Designing a minibinder against a rosid dienelactone hydrolase domain-containing protein

The target is a dienelactone hydrolase domain-containing protein from rosids: MLFCYTGEERMSSSECCSNPPTLNPSSCTGHVENLGGLDSYVTGSPHSKLALLLVSDVFGFEAPNLRKLADKVAAAGFFVVVPNFFNKDPYAPEDANRPLPVWIKDHRPDKGFEDAKLVLEALKRKGVSSIGAAGFCWGAKVVVELAKRALIQAAVLCHPTFVTVDDIKEVKVPISILGAEFDRISPPEVVKQFEEVLTAKSEVKSHVKIFPKVSHGWTVRYNVEDEAACKSAEEAHQDLLEWLLNHVKGVTSSL

The starting minibinder is: MTKEELNEQKDIAAFEYEQNYPPVEKLKELDKILKEMHKAALDDDLETLEELIIEFIELLKENA

Computed backbone of the complex, before any changes:
Amino acid sequence: MLFCYTGEERMSSSECCSNPPTLNPSSCTGHVENLGGLDSYVTGSPHSKLALLLVSDVFGFEAPNLRKLADKVAAAGFFVVVPNFFNKDPYAPEDANRPLPVWIKDHRPDKGFEDAKLVLEALKRKGVSSIGAAGFCWGAKVVVELAKRALIQAAVLCHPTFVTVDDIKEVKVPISILGAEFDRISPPEVVKQFEEVLTAKSEVKSHVKIFPKVSHGWTVRYNVEDEAACKSAEEAHQDLLEWLLNHVKGVTSSL
Amino acid sequence: MTKEELNEQKDIAAFEYEQNYPPVEKLKELDKILKEMHKAALDDDLETLEELIIEFIELLKENA
């Protein structure tokens, strides 16, 4: 019956999903489950003692490039969680009635921080012993607040929004900051100030890099058919992964 | 406004500029004011920062 099971035509019939149990044990496609009260895209081994929290930009946890990055870093040995901070209400630029100043009042980073703590508690209950986090734009503020309280083992901030020098002064864990040359929100002069503060903090390992010829959001907002944009995003993904491997993997649990 | 609120308003305005306006030379005045906003925030010059945010938002609306 293999020819009646020509999967491409049968896959379009909707009974075949790539996420749920297809009896394909090496599937890298993640799925959505509730974790700490938030629906979350999860991927990687659920038995891993090492986890990563990826905190989205304002466009939310359904962004395909963010989920691809989650799958990529999970392949390096992490259980990866991308929480739904916005509950079906990601930022929609085309909605003229809800520009960012209006939208942000419903989706404050401090609420994101409180929700992220619940996700971290759920990960610890699952037996995770070392947790890193990466935040993108809006998500960078959530992650830096976790880093200021040593609630994670390592942090990565990509094209941060709402992150200040005062935040950076208070970071207590290894932190990497990946900035864009053409970022109007966190331009090179702001990112360099973060670097100066971090360099003066001898107790905290840090790495700061400004990527040439890229703009705010380049790590997760790019056209997959644009080869140069993909390559630029992948360079940041490699740096992000190397940082998290160095500072999350091999840490004995003291959480 | 508090320091935290002013820094937030600065980044909201910068985000709207980033999302809605291509990087073109004809927007040089917006780019100039934005650079001054970042400097004022780094210097903790909150009075200047507040004045610059108001000016920037008004100019954004004129260019919309």

All structures and binding effects described here are predicted by computation, and none has been measured.

What happens when the binder has glutamine in place of Ala14 and alanine in place of Leu34? Predicted binding is greatly reduced, and the starting design remains the incumbent, the best so far. Ala14, in the binder's first helix, rests against target Ile185, while Leu34, in its second, lies against target Arg184. The candidate cannot be placed reliably on the target. Glutamine may crowd one contact, or alanine may leave a gap at the other.

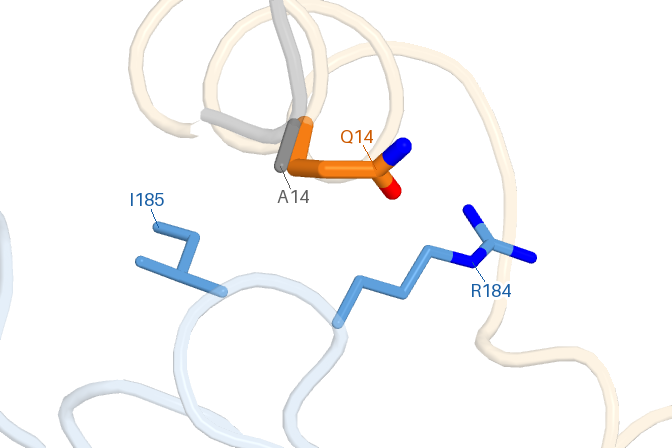
Glutamine in place of Ala14 near target Arg184 and Ile185, with the old side chain gray, the new one orange and target residues blue. These views use one predicted model apiece and draw its polar contacts as dashes; the text follows the consensus of the predictions, so the two can differ.

How does the binder fare with glutamate in place of Lys3, leucine in place of Ala14 and lysine in place of Leu34? It is expected to be a much weaker binder, and no dependable pose emerges. Binder Lys3 forms a salt bridge with target Asp166, which glutamate would repel. Lys34 would likewise repel target Arg184, and leucine may be too bulky beside target Ile185. Any of these could contribute.

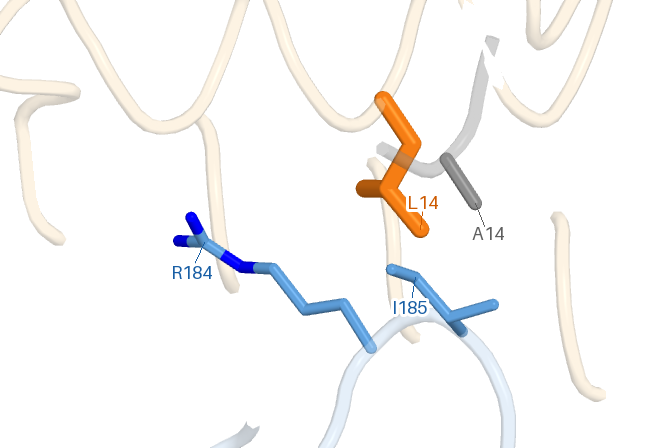
Leucine in place of Ala14, overlaid on the earlier pose, with target Arg184 and Ile185.

What comes of arginine in place of Glu8 and phenylalanine in place of Tyr21? The pair is predicted to be strongly deleterious, leaving the binder's placement uncertain. Binder Glu8 forms a salt bridge with target Arg108 and touches target Phe162. Tyr21, in the binder's loop, hydrogen-bonds to target Arg184 through its backbone, which phenylalanine retains, so the charge reversal is the likelier cause.

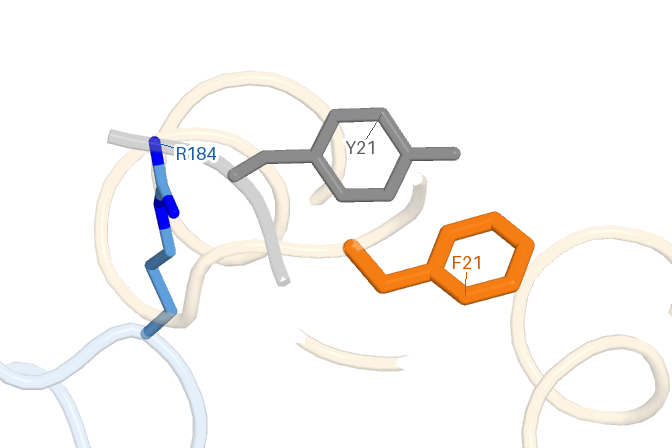
Phenylalanine in place of Tyr21, overlaid on the earlier pose, with target Arg184.

Does tyrosine in place of Phe15, with alanine in place of Pro23, help or hurt? The combination is expected to hurt badly, and yields no trustworthy complex. Binder Phe15 nestles among target Val58, Leu100, Cys137 and Ile185, a nonpolar patch where burying a hydroxyl may be costly. Binder Pro23 only grazes target Arg184, though replacing it could loosen the loop.

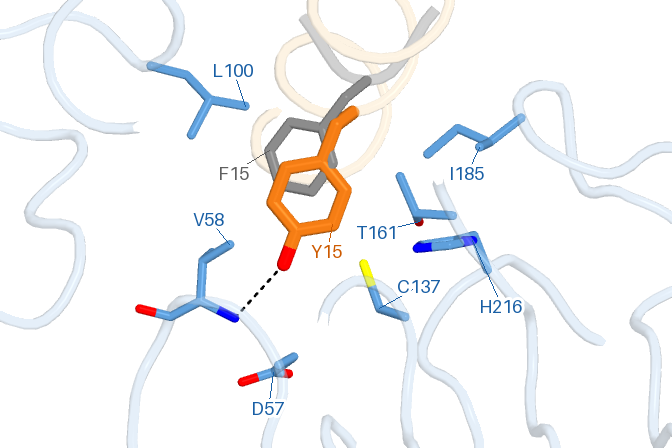
Tyrosine in place of Phe15, with target residues including Val58, Leu100, Cys137 and Ile185.

What follows from phenylalanine in place of both Asp11 and Tyr17, plus valine in place of Ile57? Predicted binding is essentially unchanged, so the incumbent stays. Binder Phe11 gives up aspartate's hydrogen bond to the backbone of target Phe162 but adds contact with target Val163 and Thr164. Binder residues 17 and 21 lose their backbone hydrogen bonds to target Arg184, while binder Glu18 gains a bond to that residue's backbone. Gains and losses may cancel. Position 57, in the binder's third helix, makes no lasting target contact.

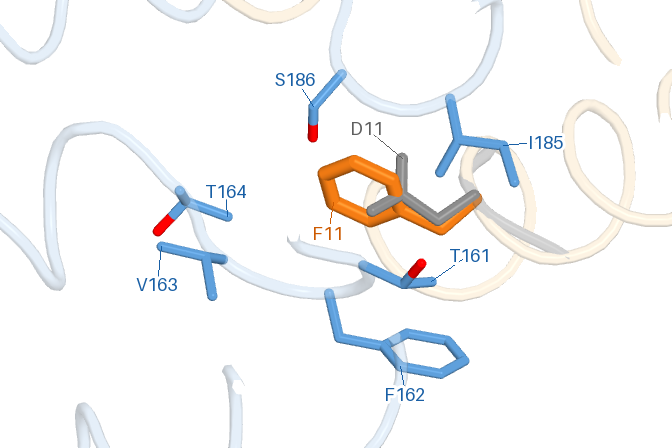
Phenylalanine in place of Asp11, with target residues including Phe162, Val163, Thr164 and Ile185.

How does a candidate with alanine in place of Glu8 and glutamine in place of Tyr17 compare? Its predicted binding is sharply reduced, and its pose is unresolved. Alanine cannot form the salt bridge to target Arg108, and glutamine lacks the ring that lies against target Arg184. Either loss could matter.

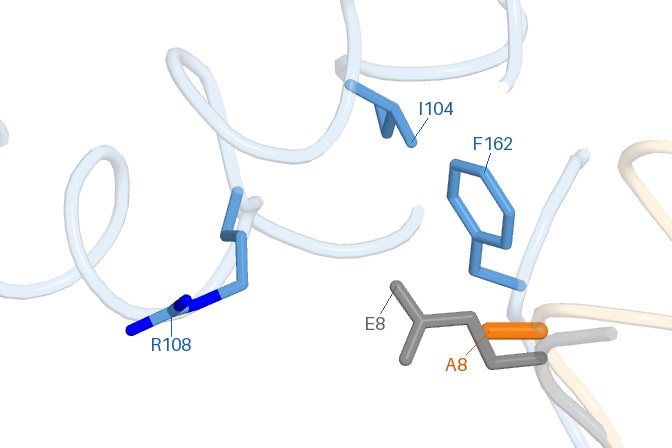
Alanine in place of Glu8, with target Ile104, Arg108 and Phe162.

What about arginine in place of both Glu8 and Lys35? These mutations are predicted to be very harmful, with no reliable docking. Binder Lys35 only brushes target Glu189, and arginine preserves its charge, whereas binder Arg8 would confront target Arg108. Every candidate lacking Glu8 has fared poorly, suggesting that its salt bridge matters, although none changes it alone.

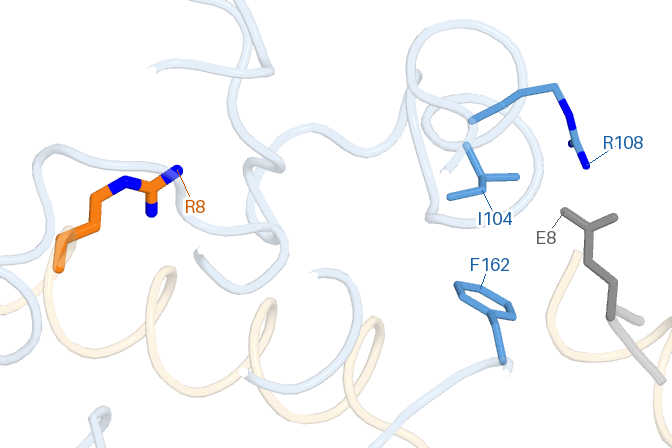
Arginine in place of Glu8, overlaid on the earlier pose, with target Ile104, Arg108 and Phe162.

What is the effect of tyrosine in place of Phe15 and arginine in place of Glu18? The candidate is expected to be a far weaker binder and finds no convincing pose. Tyrosine again brings a hydroxyl to the nonpolar patch. Binder Glu18 lies against target Arg184 and His216, where a long, positive side chain may also be unwelcome.

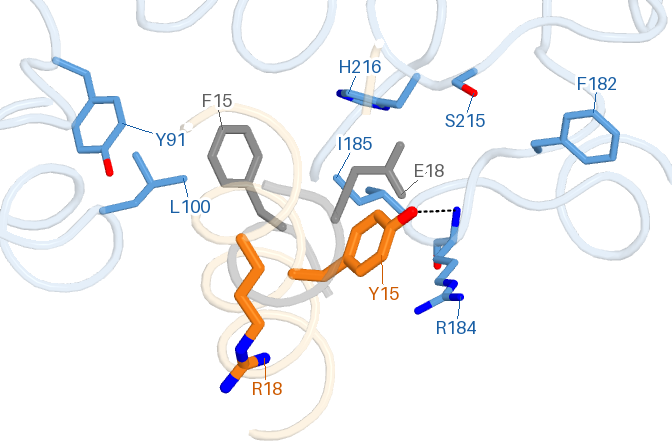
Tyrosine in place of Phe15 and arginine in place of Glu18, with target residues including Leu100, Arg184 and His216.

How do tyrosine in place of Glu18, arginine in place of Pro23 and tyrosine in place of Leu42 play out? Together they are predicted to be highly deleterious, and the complex is too uncertain to reveal new contacts. Binder Glu18 touches target Arg184 and His216, and binder Leu42 touches target Gln193. The tyrosines may fit poorly there, or arginine may unsettle the binder's loop near target Arg184.

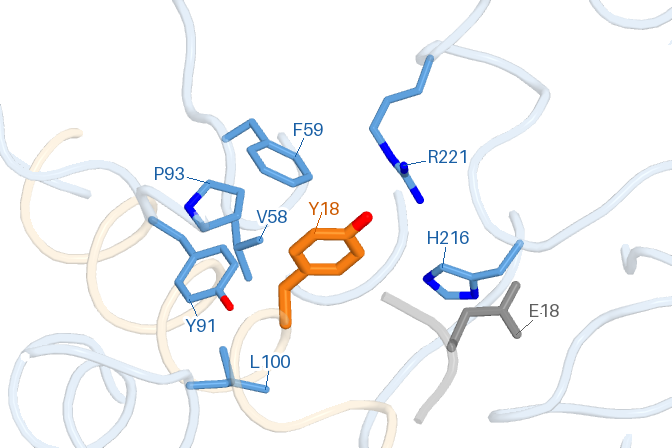
Tyrosine in place of Glu18, overlaid on the earlier pose, with target residues including Val58, Tyr91 and His216.

What results from phenylalanine in place of Glu18, threonine in place of Leu27 and alanine in place of Lys35? Predicted binding is greatly improved, and this candidate becomes the incumbent. Binder Phe18 leaves target Arg184 but stays against target His216, whose ring may suit an aromatic neighbor. In the binder's second helix, Thr27 gains a glancing contact with target Arg184, and Ala35 loses lysine's faint one with target Glu189. Phe18 is a plausible source of the gain, but its share cannot be separated.

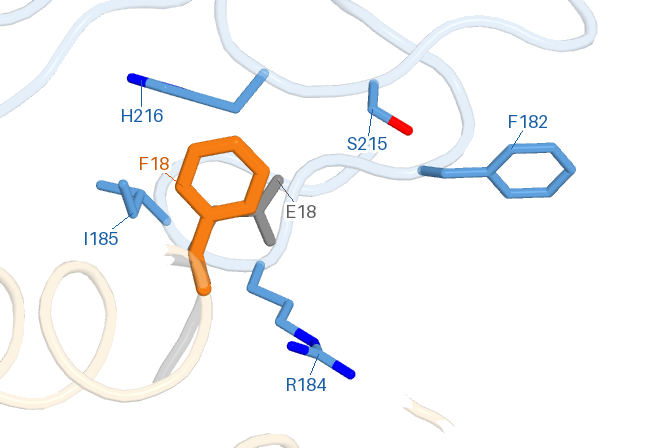
Phenylalanine in place of Glu18, with target residues including Arg184, Ile185 and His216.

How does this incumbent respond to phenylalanine in place of Asp11 and isoleucine in place of Glu16? The pair is expected to hurt considerably. Binder Asp11 and Glu16 hydrogen-bond to the target backbone at Phe162 and Leu100, respectively. Their nonpolar replacements still touch the target but lose both bonds, and binder Phe15 and His38 lose contact with target Tyr91 and Ile185. Since Phe11 appeared earlier in a neutral candidate, Ile16 or the changed background may be responsible.

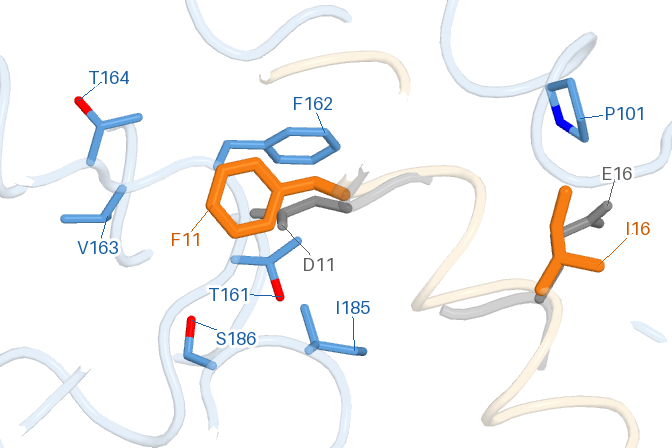
Phenylalanine in place of Asp11 and isoleucine in place of Glu16, with target residues including Pro101, Phe162 and Val163.

What if the binder carries glutamate in place of Asp11 and tyrosine in place of His38? Predicted binding is severely reduced, with no credible pose. Binder His38 hydrogen-bonds to the backbone of target Arg184 and sits against target Ile185, Pro187 and Val190. Like binder Asp11, it needs a precise reach to bond with the backbone, which a longer side chain may overshoot.

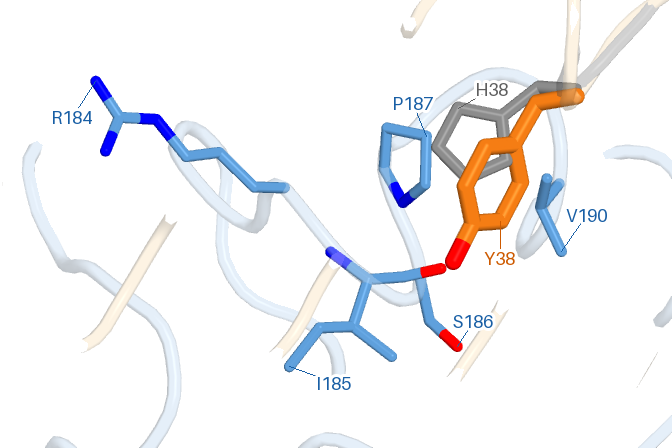
Tyrosine in place of His38, overlaid on the earlier pose, with target residues including Arg184, Pro187 and Val190.

Where do phenylalanine in place of Tyr17 and aspartate in place of Tyr21 lead? They are predicted to be beneficial, and both are carried forward. Binder Phe17 still leans on target Arg184, but the hydrogen bonds from both tyrosines to that residue disappear, and Asp21 has no regular target partner. Binder Phe18 and Leu42 also lose contact with target His216 and Val190. The contacts do not explain this gain.

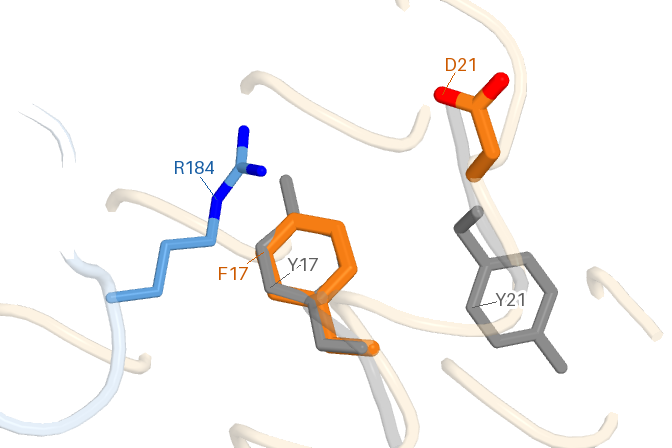
Phenylalanine in place of Tyr17 and aspartate in place of Tyr21, with target Arg184.

What do lysine in place of Glu16 and phenylalanine in place of Leu42 do? They are predicted to be very harmful. Binder Glu16 touches target Pro101 and binder Leu42 touches target Gln193, but neither replacement keeps a stable contact. The pose shifts, and binder Phe15 parts from target Val58. The reversed charge or the added bulk may unseat the helices.

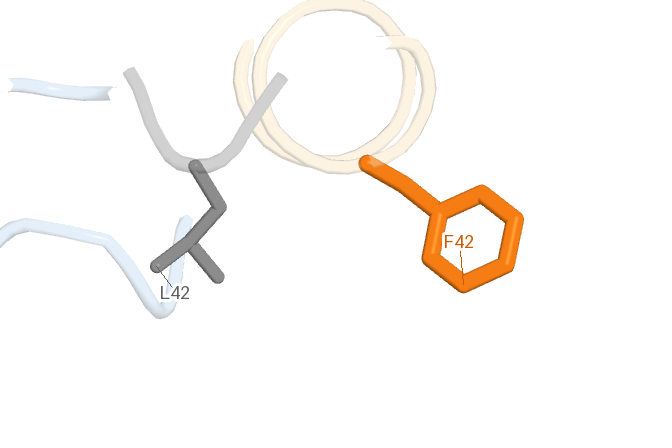
Phenylalanine in place of Leu42, with the old binder overlaid on the new pose and no target residue near enough to draw.

How does the design fare with serine in place of Asn20 and arginine in place of Lys39? It is expected to be a stronger binder and takes over as the incumbent. Binder Lys39 has no consistent target contact, whereas Arg39 forms a salt bridge with target Glu189. Binder Leu42 now touches that glutamate too, and binder Phe18 regains target His216. Binder position 20 stays out of steady contact, so the new bridge is the likelier explanation.

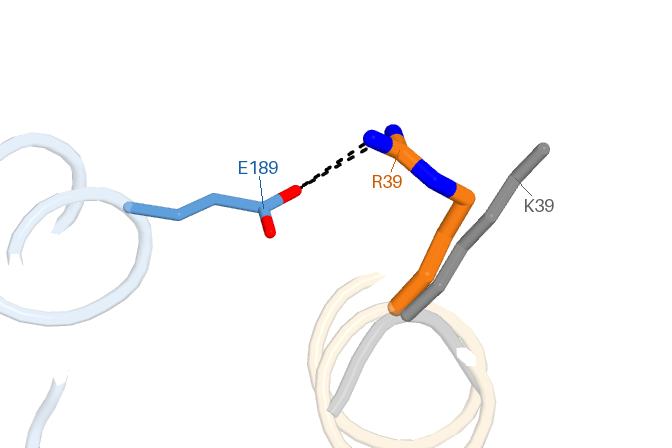
Arginine in place of Lys39, with target Glu189.

What happens with tryptophan in place of Phe17, tyrosine in place of Phe18 and aspartate in place of Thr27? Predicted binding is reduced, and the incumbent holds. Binder Trp17 stays against target Arg184, while Tyr18 adds a hydrogen bond to that arginine's backbone and contact with target Ile185. However, binder position 27 loses its light touch on the arginine, and binder Asp31 loses its salt bridge to it, which may outweigh the additions.

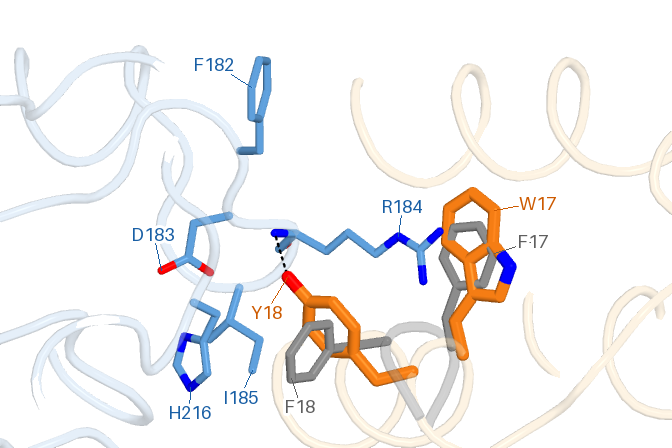
Tyrosine in place of Phe18 and tryptophan in place of Phe17, with target residues including Arg184, Ile185 and His216.

What comes of isoleucine in place of Leu34 and tyrosine in place of Leu42? The pair is expected to hurt, and neither is kept. Binder Ile34 still meets target Arg184, and Tyr42 keeps target Gln193 but loses target Glu189. Binder His38 also loses target Ile185, suggesting that the second helix fits less snugly.

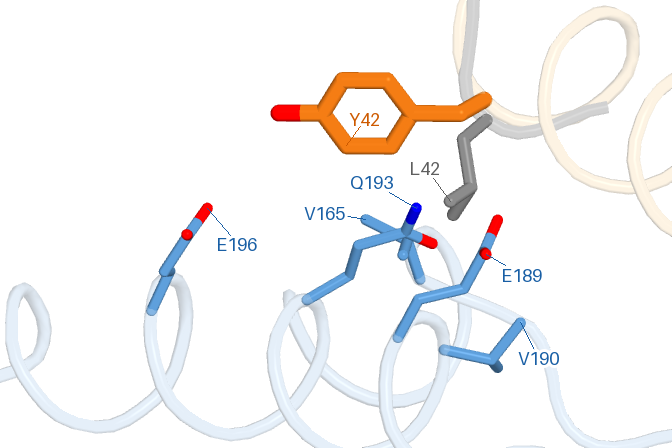
Tyrosine in place of Leu42, with target residues including Glu189, Val190 and Gln193.

The best design overall carries Phe17, Phe18, Ser20, Asp21, Thr27, Ala35 and Arg39. Its interface is modelled with confidence, and its predicted binding is greatly improved over the start.

Its sequence is: MTKEELNEQKDIAAFEFFQSDPPVEKTKELDKILAEMHRAALDDDLETLEELIIEFIELLKENA

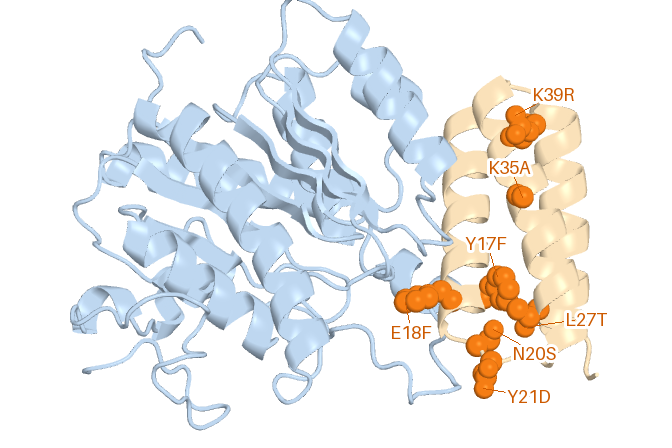
The whole final complex, with the target pale blue, the binder pale orange and side chains that differ from the start as orange spheres.

The predictions favor a binder whose first helix presents a nonpolar face: Ile12 against target Leu100, Pro101 and Phe162, a small Ala14 against target Ile185, and Phe15 among target Val58, Tyr91, Leu100 and Ile185. Phenylalanines at binder positions 17 and 18 meet target Arg184 and His216, while leucines at 34 and 42 seat the second helix. Binder Asp11 and His38 supply hydrogen bonds to the target backbone. Around these, binder Lys3, Glu8, Asp31 and Arg39 pair with the opposite charges of target Asp166, Arg108, Arg184 and Glu189, respectively.

Because the mutations come in groups, warnings about single positions are inferences. Within that limit, the predictions favor keeping the binder's Glu8, Glu16, Pro23 and Leu34, and avoiding larger side chains at 14 and 38, tyrosine at 15 or 18, aromatic rings at 42, and charges that repel their target neighbors.